# Nanobody substitutions against a DUF429 domain-containing protein

The target is a DUF429 domain-containing protein, possibly just one domain of it. Its site combines helical residues, including Met122, Asp126, Leu127 and Tyr150, with loop residues such as Leu22 and Gly123. All structures and binding effects here come from computer modelling, not measurement.

Target sequence: MKIVAIDPGETTGWSTWETEGLKKLDGGQAPLWEFVDALDMALDPANPDIGFDNEVTAALRGVKQIVCEDWAIYPREAESGALNWDKCRTARGIGAIELIARRYVVPLKLQPAAIKETAKAMGAEDLFVAPLHENRHENDSAYHAVHFTYREAAKAAGA

Starting nanobody: QVQLQESGGGLVQAGGSLRLSCAASGSIFFVLRMGWYRQAPGKEREFVATIKSGGGTEYADSVKGRFTISRDNAKNTVYLQMNSLKPEDTAVYYCAVRMLPLGADPRPTIYWGQGTQVTVSS

The two are predicted to dock like this:
Amino acid sequence: MKIVAIDPGETTGWSTWETEGLKKLDGGQAPLWEFVDALDMALDPANPDIGFDNEVTAALRGVKQIVCEDWAIYPREAESGALNWDKCRTARGIGAIELIARRYVVPLKLQPAAIKETAKAMGAEDLFVAPLHENRHENDSAYHAVHFTYREAAKAAGA
Amino acid sequence: QVQLQESGGGLVQAGGSLRLSCAASGSIFFVLRMGWYRQAPGKEREFVATIKSGGGTEYADSVKGRFTISRDNAKNTVYLQMNSLKPEDTAVYYCAVRMLPLGADPRPTIYWGQGTQVTVSS
């Protein structure tokens, strides 16, 4: 099954995977709303693949599952003034991804940032794209792909 | 359970070649790294070569340019092509595989082969 894993933010990291054998297919980084537009175009059945896709849209075609890092604004942060502009923009981006997933009937899994510790313990960093500093956001999306794919494989094996 | 099957060792004359193989099987989610170590009589086990799932490789200085590591991810198999063999390469060669087992504990575990003898005569 082809999946996309998303690390949403002002610079959004993304990667696509074949879950059978945990095979990375493609990846990159894009401004939030350019990524959202590409996802909308790639999943829309009224937008056929006729060779006019940009690289991001082309990479996202055929995705059957979206895995996205979840961001929540907690009441304490709103009350204390700890909110920052980037966090609010990220939350809007996730909302747009949720709408796209619902609109085109593509399953969405929202995963807490906390799964990154488990994914690190699983050795996900061996799948990172070098150089690490330039590809940080793409590599952050890989944590979500590894965690999701392992959990789905474990469920299928009865674990 | 995970099992490693090593093959390809033997006796060869100096300047000759051998190809080692190691296949991993069992309850495997993903093989992160595969590699080779060696141990000569009376010496400590030493690193030879490793390869990541993405294809990145690393070699000990003593084997660079003579040995080539490769892997077949579909078969979970690692290979070591050993060229221009020297008597100093005589050792028991061990396959090492770092992998995620499929089960309740998703932590990488290192598995070792039983070893295969490589003997290089002068």
């Amino acid at each position: 099954m082809k999946i996309v894993a998303i690390d949403p933010g002002e610079t959004t990291g993304w990667s696509t995977w074949e879950t059978e054998g945990l095979k990375k297919l493609d990846g990159g980084q894009a401004p939030l709303w350019e990524f959202v537009d590409a996802l909308d175009m790639a999943l829309d059945p009224a937008n056929p693949d006729i060779g006019f896709d940009n690289e991001v849209t082309a990479a996202l075609r055929g995705v059957k599952q979206i895995v996205c890092e979840d961001w929540a604004i907690y009441p304490r942060e709103a009350e204390s003034g700890a909110l920052n502009w980037d966090k609010c923009r990220t939350a809007r981006g996730i909302g747009a991804i949720e709408l796209i997933a619902r609109r085109y009937v593509v399953p969405l899994k929202l995963q807490p940032a906390a799964i990154k510790e488990t994914a690190k313990a699983m050795g996900a960093e061996d799948l990172f794209v070098a150089p690490l500093h330039e590809n940080r956001h793409e590599n952050d999306s890989a944590y979500h792909a590894v965690h999701f794919t392992y959990r789905e494989a474990a469920k299928a094996a009865g674990a | 359970q995970v099992q490693l099957q090593e093959s390809g060792g033997g006796l060869v004359q100096a300047g000759g070649s051998l190809r080692l193989s190691c296949a991993a099987s069992g309850s495997i989610f993903f093989v992160l790294r595969m590699g080779w170590y060696r141990q000569a009589p009376g010496k400590e086990r030493e690193f030879v070569a490793t390869i990541k799932s993405g294809g990145g490789t690393e070699y000990a200085d003593s084997v660079k340019g003579r040995f080539t590591i490769s892997r077949d991810n579909a078969k979970n198999t690692v290979y070591l092509q050993m060229n221009s063999l020297k008597p100093e390469d005589t050792a028991v060669y061990y396959c090492a595989v770092r992998m995620l087992p499929l089960g309740a504990d998703p932590r990488p575990t290192i598995y070792w082969g039983q070893g295969t003898q490589v003997t290089v005569s002068s």

Numbering is sequential along each chain, with no antibody scheme applied. Substitutions are always in the nanobody, and the residues they contact are the target's. Each candidate is built on and compared with the reference, the best design so far, initially the starting nanobody.

## Candidate 1: Arg33Asn and Pro106Ile

Arg33 in CDR1 forms a salt bridge with target Asp126, while Pro106 in CDR3 rests on Met122 and Tyr150. The pair is predicted to impair binding, and no reliable pose emerges. Asparagine cannot supply the positive charge, and isoleucine may loosen a loop that proline stiffens.

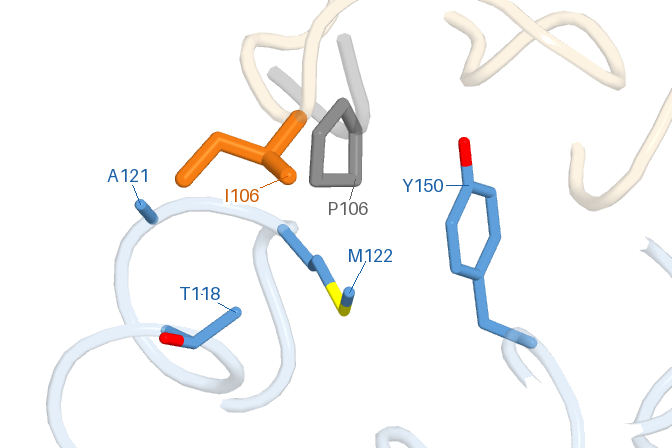
Pro106Ile near Met122 and Tyr150, with the old side chain gray, the new one orange and target residues blue. Here and below, any dashes link polar atoms that lie close in one sampled model; a bond that most other predictions lack is treated as absent in the text.

## Candidate 2: Phe29Tyr and Leu32Tyr

In CDR1, Phe29 contacts target Leu22, Thr149, Tyr150 and Ala153, and Leu32 lies against Gly123. Predicted binding is impaired, with placement uncertain. A hydroxyl may suit the largely nonpolar patch poorly, or a ring may crowd position 32.

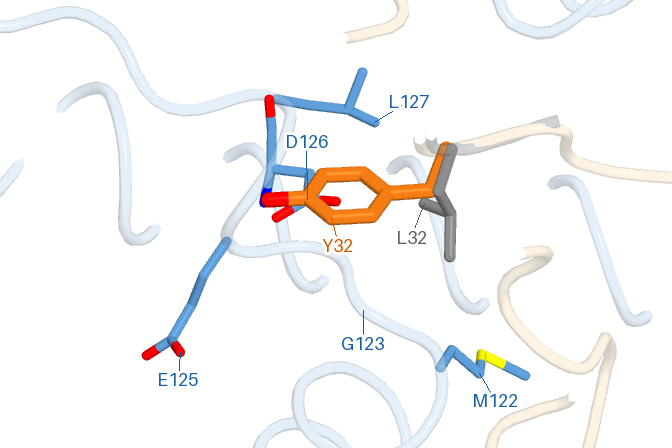
Leu32Tyr near Gly123 and Asp126, overlaid on the reference pose.

## Candidate 3: Lys52Trp and Pro108Gln

Lys52 in CDR2 grazes target Asp126, and Pro108 in CDR3 covers Ala121 and Met122. This candidate is expected to impair binding and has no dependable pose. Losing a charge near the aspartate could matter, as could putting an amide on nonpolar surface.

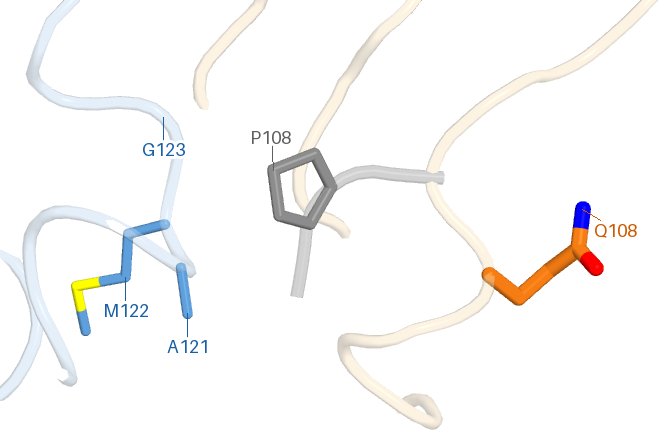
Pro108Gln near Ala121 and Met122, superimposed on the reference pose.

## Candidate 4: Leu100Val and Pro101Thr

Within CDR3, Leu100 touches target Met122, and Pro101 makes a backbone hydrogen bond to Tyr150. Together the substitutions impair modelled binding, leaving the pose unresolved. Valine may be too short to reach the methionine, though threonine's effect cannot be separated out.

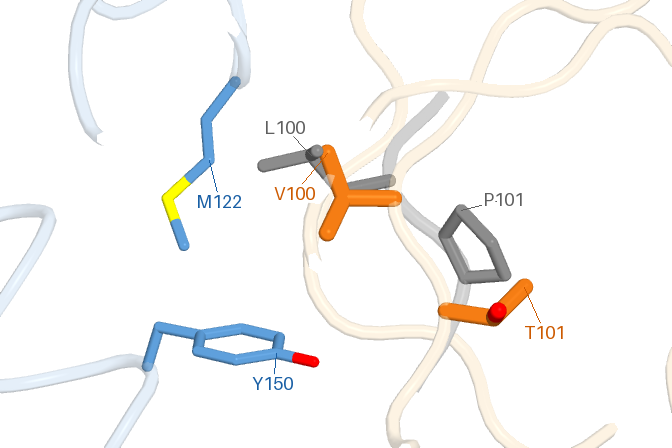
Leu100Val and Pro101Thr with target Met122 and Tyr150.

## Candidate 5: Phe29Ile and Leu100His

Phe29 sits on the target patch around Tyr150, and Leu100 on Met122. The prediction is impaired binding, without a trustworthy pose. Isoleucine lacks the broad aromatic face and histidine is more polar than leucine, so either contact could suffer.

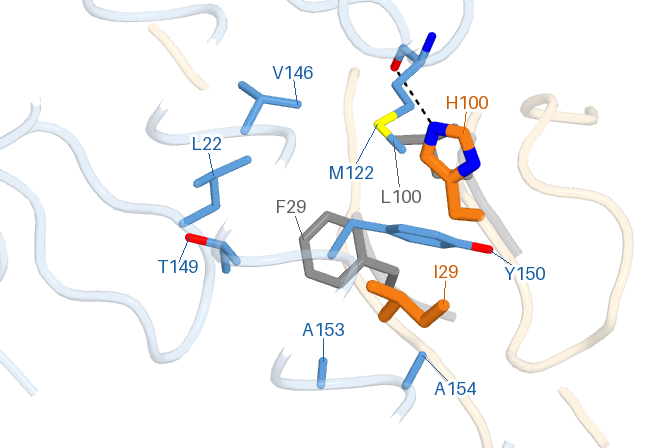
Phe29Ile and Leu100His near Leu22, Met122 and Tyr150.

## Candidate 6: Pro101Leu and Ile110Arg

Pro101 bonds to target Tyr150 through its backbone, while Ile110, also in CDR3, has no persistent contact. These substitutions are predicted to improve binding and become the reference. Leu101 keeps the hydrogen bond, Arg110 makes no lasting contact, and nanobody Leu32 now also touches Asp126. The loop may settle differently, but the contacts leave the gain largely unexplained.

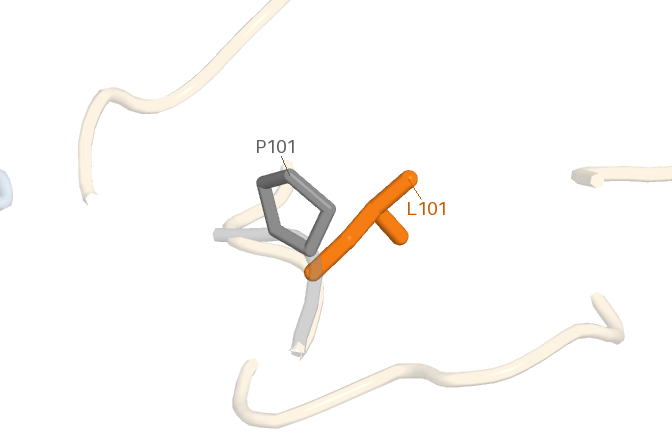
Pro101Leu, with no target residue near enough to draw.

## Candidate 7: Ser53Glu and Leu100Glu

Ser53 in CDR2 brushes target Leu127, and Leu100 now lies on both Met122 and Tyr150. Binding is predicted to be greatly impaired, and the placement is unreliable. One carboxylate replaces a hydrophobic contact, and the other may be repelled by Asp126.

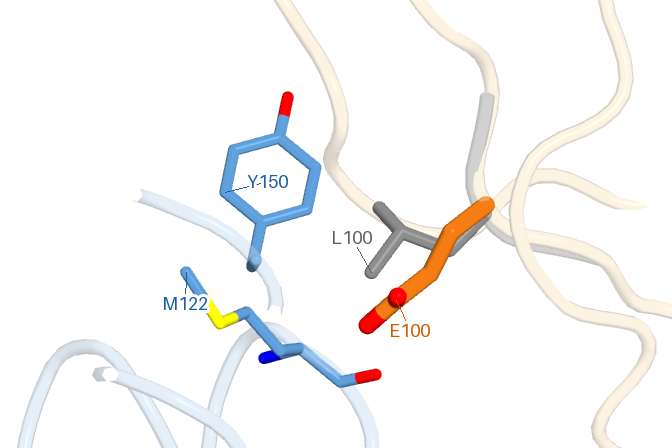
Leu100Glu near Met122 and Tyr150, laid onto the reference pose.

## Candidate 8: Phe29Met and Ser53Ala

Phe29 spans target Leu22, Thr149, Tyr150 and Ala153, whereas Ser53 only skims Leu127. The pair severely impairs predicted binding and yields no convincing pose. Flexible methionine may be a poor stand-in for a flat ring, and alanine removes a potential hydrogen-bonding hydroxyl.

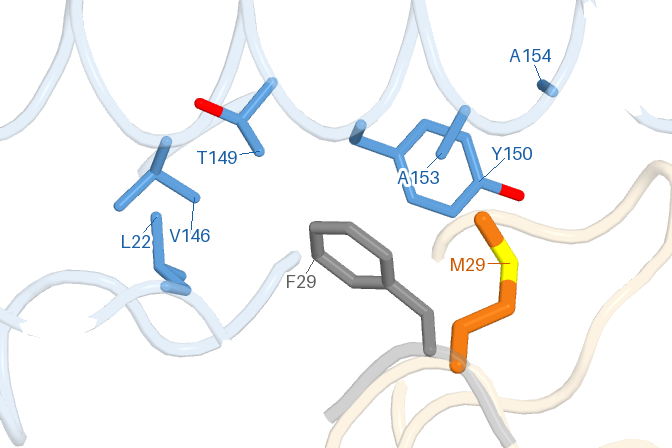
Phe29Met near Leu22, Tyr150 and Ala153, overlaid on the reference pose.

## Candidate 9: Arg98Lys and Leu101Lys

Arg98 in CDR3 has no stable target contact, and Leu101 holds the backbone bond to Tyr150. The result is a large predicted improvement in binding, so both lysines enter the reference.

Lys98 forms a salt bridge with target Asp126, and Lys101 preserves the Tyr150 bond. CDR2 also engages Asp126: Lys52 lies against it, while Ser53 and Gly54 hydrogen-bond to its backbone. Phe29 lets go of Leu22. The richer network around the aspartate plausibly explains the gain, though neither lysine can be credited alone.

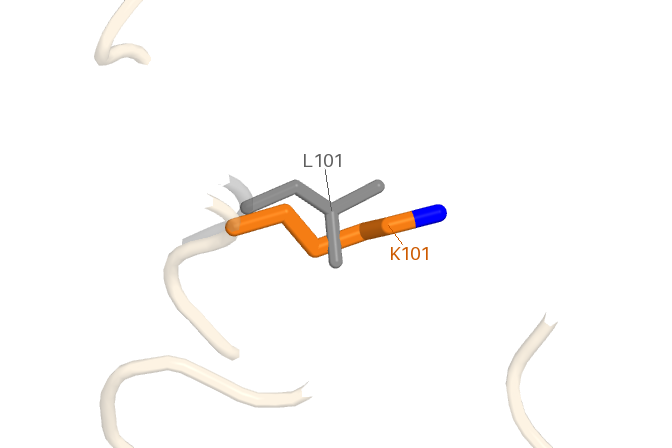
Leu101Lys, with no target residue within drawing range.

## Candidate 10: Gly56Ile and Gly103Thr

Gly56 in CDR2 makes no consistent contact, while Gly103 in CDR3 has a backbone hydrogen bond to target Tyr150. Modelled binding improves, and both substitutions are carried forward.

Ile56 reaches Ala130 and Leu132 in a target loop, and Thr103 retains the bond. Covering extra nonpolar surface is the likeliest benefit, although threonine may contribute. The Lys98 salt bridge is no longer a steady feature.

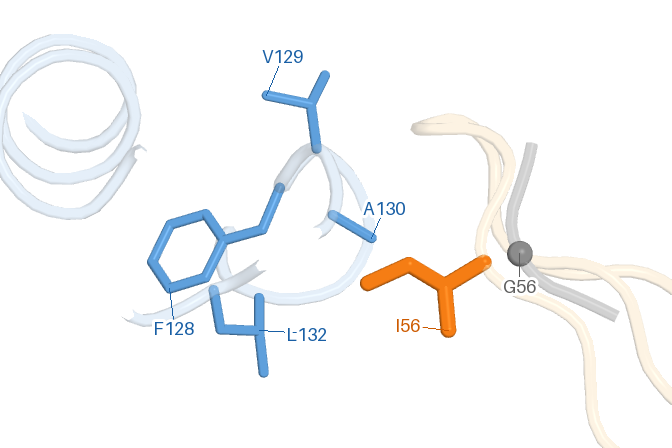
Gly56Ile beside the target loop containing Ala130 and Leu132.

## Candidate 11: Ser53Phe and Ile56Val

Ser53 hydrogen-bonds to the target's Asp126 backbone through both main chain and hydroxyl, and Ile56 covers Ala130 and Leu132. This combination is predicted to impair binding sharply, with no credible pose. Phenylalanine swaps the hydroxyl for bulk, while valine may fall short of the loop.

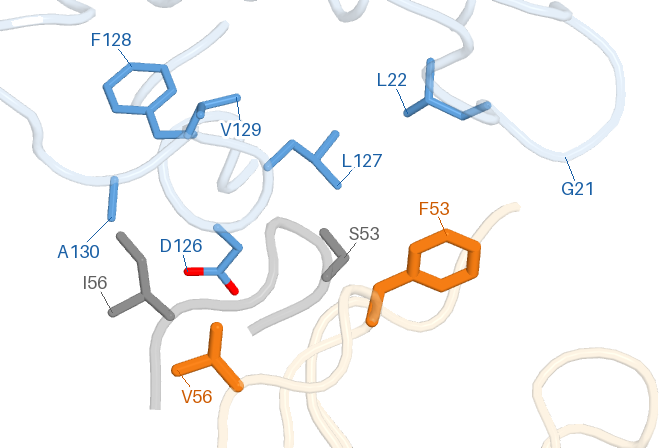
Ser53Phe and Ile56Val near Asp126, Leu127 and Ala130.

## Candidate 12: Leu32Ile and Arg107Ser

Leu32 fits against target Gly123 and Asp126, and Arg107 in CDR3 just grazes Ala121. Computed binding is heavily impaired, and the pose is uncertain. Isoleucine's earlier branching may fit badly, or Arg107 may matter in ways its faint contact doesn't reveal.

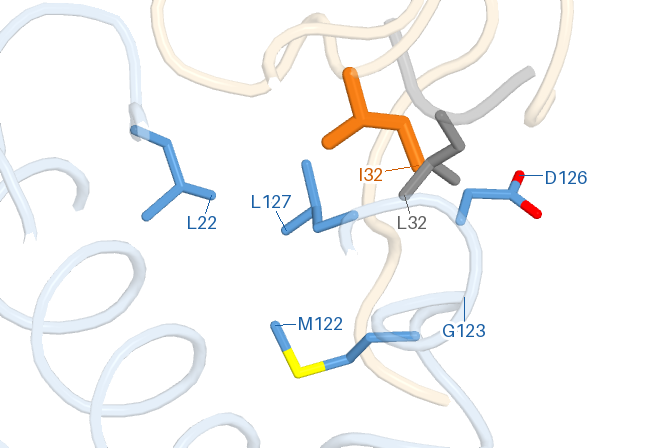
Leu32Ile near Gly123 and Asp126.

## Candidate 13: Phe29Ala and Pro108Asn

Phe29 rests on target Thr149, Tyr150 and Ala153, and Pro108 on Met122. A large impairment of binding is predicted. Ala29 loses steady contact, and Asn108 merely brushes Ala121, Met122 and Gly123. Nanobody Phe30 picks up Gly21, but Ser53 loses its hydroxyl bond and Leu102 leaves Ala154. Removing both rings probably unsettles the wider interface.

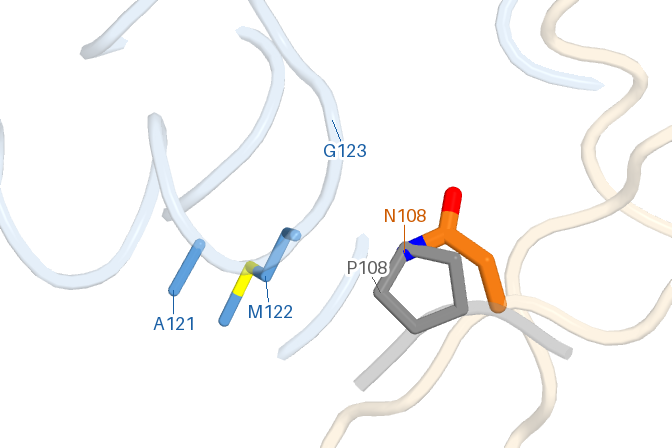
Pro108Asn near Ala121, Met122 and Gly123.

## Candidate 14: Phe29Gln and Ile56Ser

Phe29 covers the target helix around Tyr150, and Ile56 the Ala130/Leu132 patch. The substitutions are expected to impair binding greatly. Gln29 only skims Gly21, and Ser56 has no lasting contact. Nanobody Phe30 shifts from Leu127 to Gly21, Thr149 and Tyr150, while Arg33's packing and Ser53's hydroxyl bond at Asp126 disappear. Polar side chains seem poor replacements on these hydrophobic surfaces.

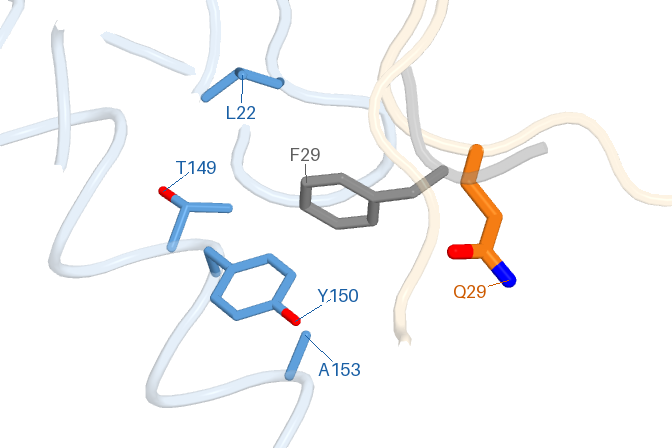
Phe29Gln near Thr149, Tyr150 and Ala153.

## Candidate 15: Lys52Arg and Ser53Arg

Lys52 leans on target Asp126, and Ser53 hydrogen-bonds to that residue's backbone. The two arginines impair predicted binding. Yet Arg52 and Lys98 both gain salt bridges with Asp126, and Phe30 touches Gly21. Arg53 keeps the main-chain bond, but its side chain bonds to the Gly21 backbone instead. Losing the serine hydroxyl or crowding positive charges may outweigh these additions.

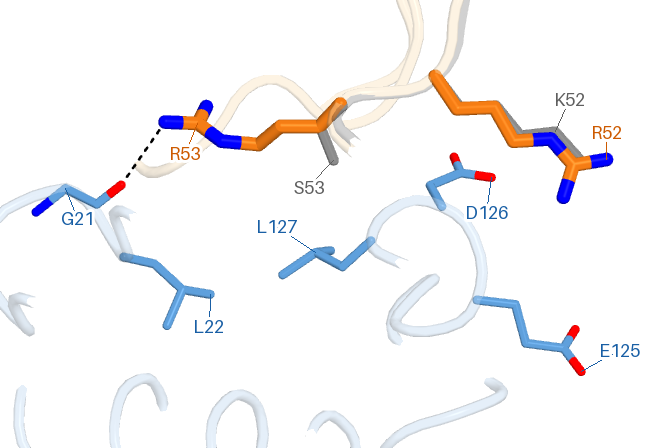
Ser53Arg and Lys52Arg near Gly21 and Asp126.

## Candidate 16: Leu32Lys and Ile56Arg

Leu32 contacts target Gly123 and Asp126, while Ile56 contacts Ala130 and Leu132. Predicted binding is badly impaired, and no pose can be trusted. Both substitutions put charge where hydrocarbon packed, which probably costs more than any attraction to Asp126 returns.

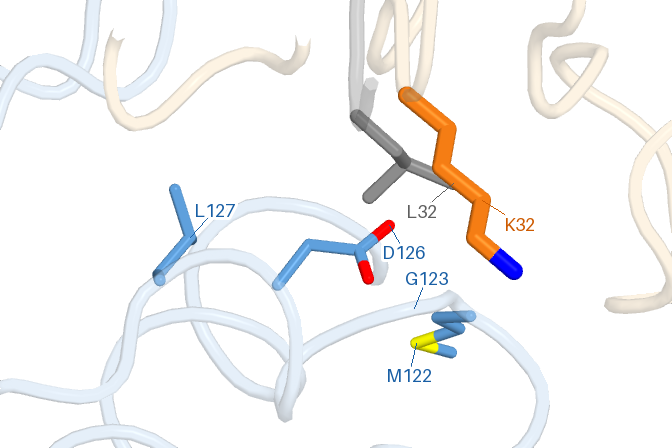
Leu32Lys near Gly123 and Asp126.

## Candidate 17: Arg33Thr and Ile56Gly

Arg33 is salt-bridged to target Asp126, and Ile56 lies on Ala130 and Leu132. The pair is predicted to impair binding substantially. Thr33 hardly reaches the aspartate, Gly56 makes no steady contact, and both Leu32 and Ser53 lose their hold on Asp126. Earlier references carried Gly56, so the wider disruption may owe more to losing Arg33, though this is not isolated.

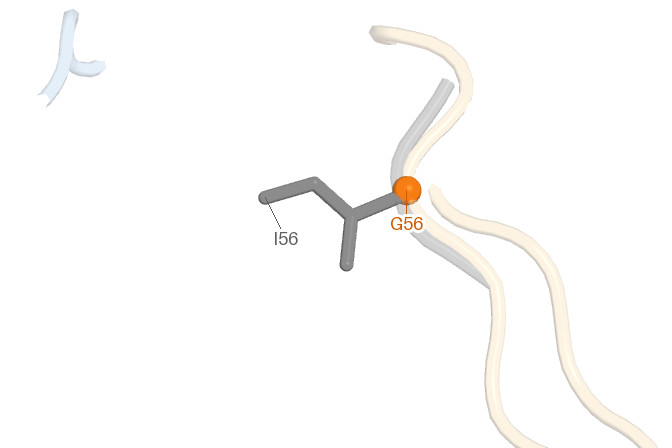
Ile56Gly, with the reference nanobody laid onto the new pose and no target residue close enough to draw.

## The final design and what the target wants

Candidate 10 is the best overall, with a confidently modelled interface and far better predicted binding than the start. It carries Gly56Ile, Arg98Lys, Pro101Lys, Gly103Thr and Ile110Arg.

Final nanobody: QVQLQESGGGLVQAGGSLRLSCAASGSIFFVLRMGWYRQAPGKEREFVATIKSGGITEYADSVKGRFTISRDNAKNTVYLQMNSLKPEDTAVYYCAVKMLKLTADPRPTRYWGQGTQVTVSS

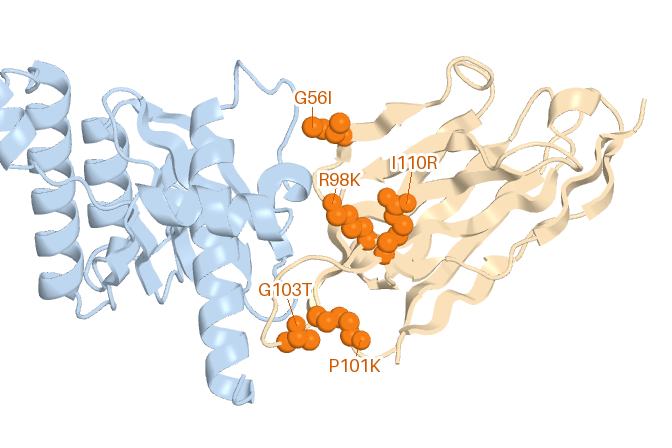
The final complex, with the target pale blue, the nanobody pale orange and side chains that differ from the start as orange spheres.

Every candidate pairs two substitutions, so preferences at single positions remain inferences. Around target Asp126, the predictions favor nanobody Arg33 for the salt bridge, Leu32 and Lys52 for packing, and small Ser53 and Gly54 for hydrogen bonds to the backbone.

On the nonpolar surfaces, they favor Phe29 against target Thr149, Tyr150 and Ala153, and Ile56 against Ala130 and Leu132. Nanobody Leu100, Pro106 and Pro108 cover Met122. Phe30, on Leu22 and Leu127, and Leu102, on Tyr150, Ala153 and Ala154, also carry the interface but are never varied. Positions 101 and 103 bond to Tyr150 through the backbone and allow more than one side chain, with lysine and threonine in the best design.

The predictions argue against shrinking the hydrophobic contact residues or making them polar, replacing Ser53, or removing Arg33's charge. Even conservative swaps appear in losing pairs, and extra salt bridges to Asp126 do not guarantee better predicted binding.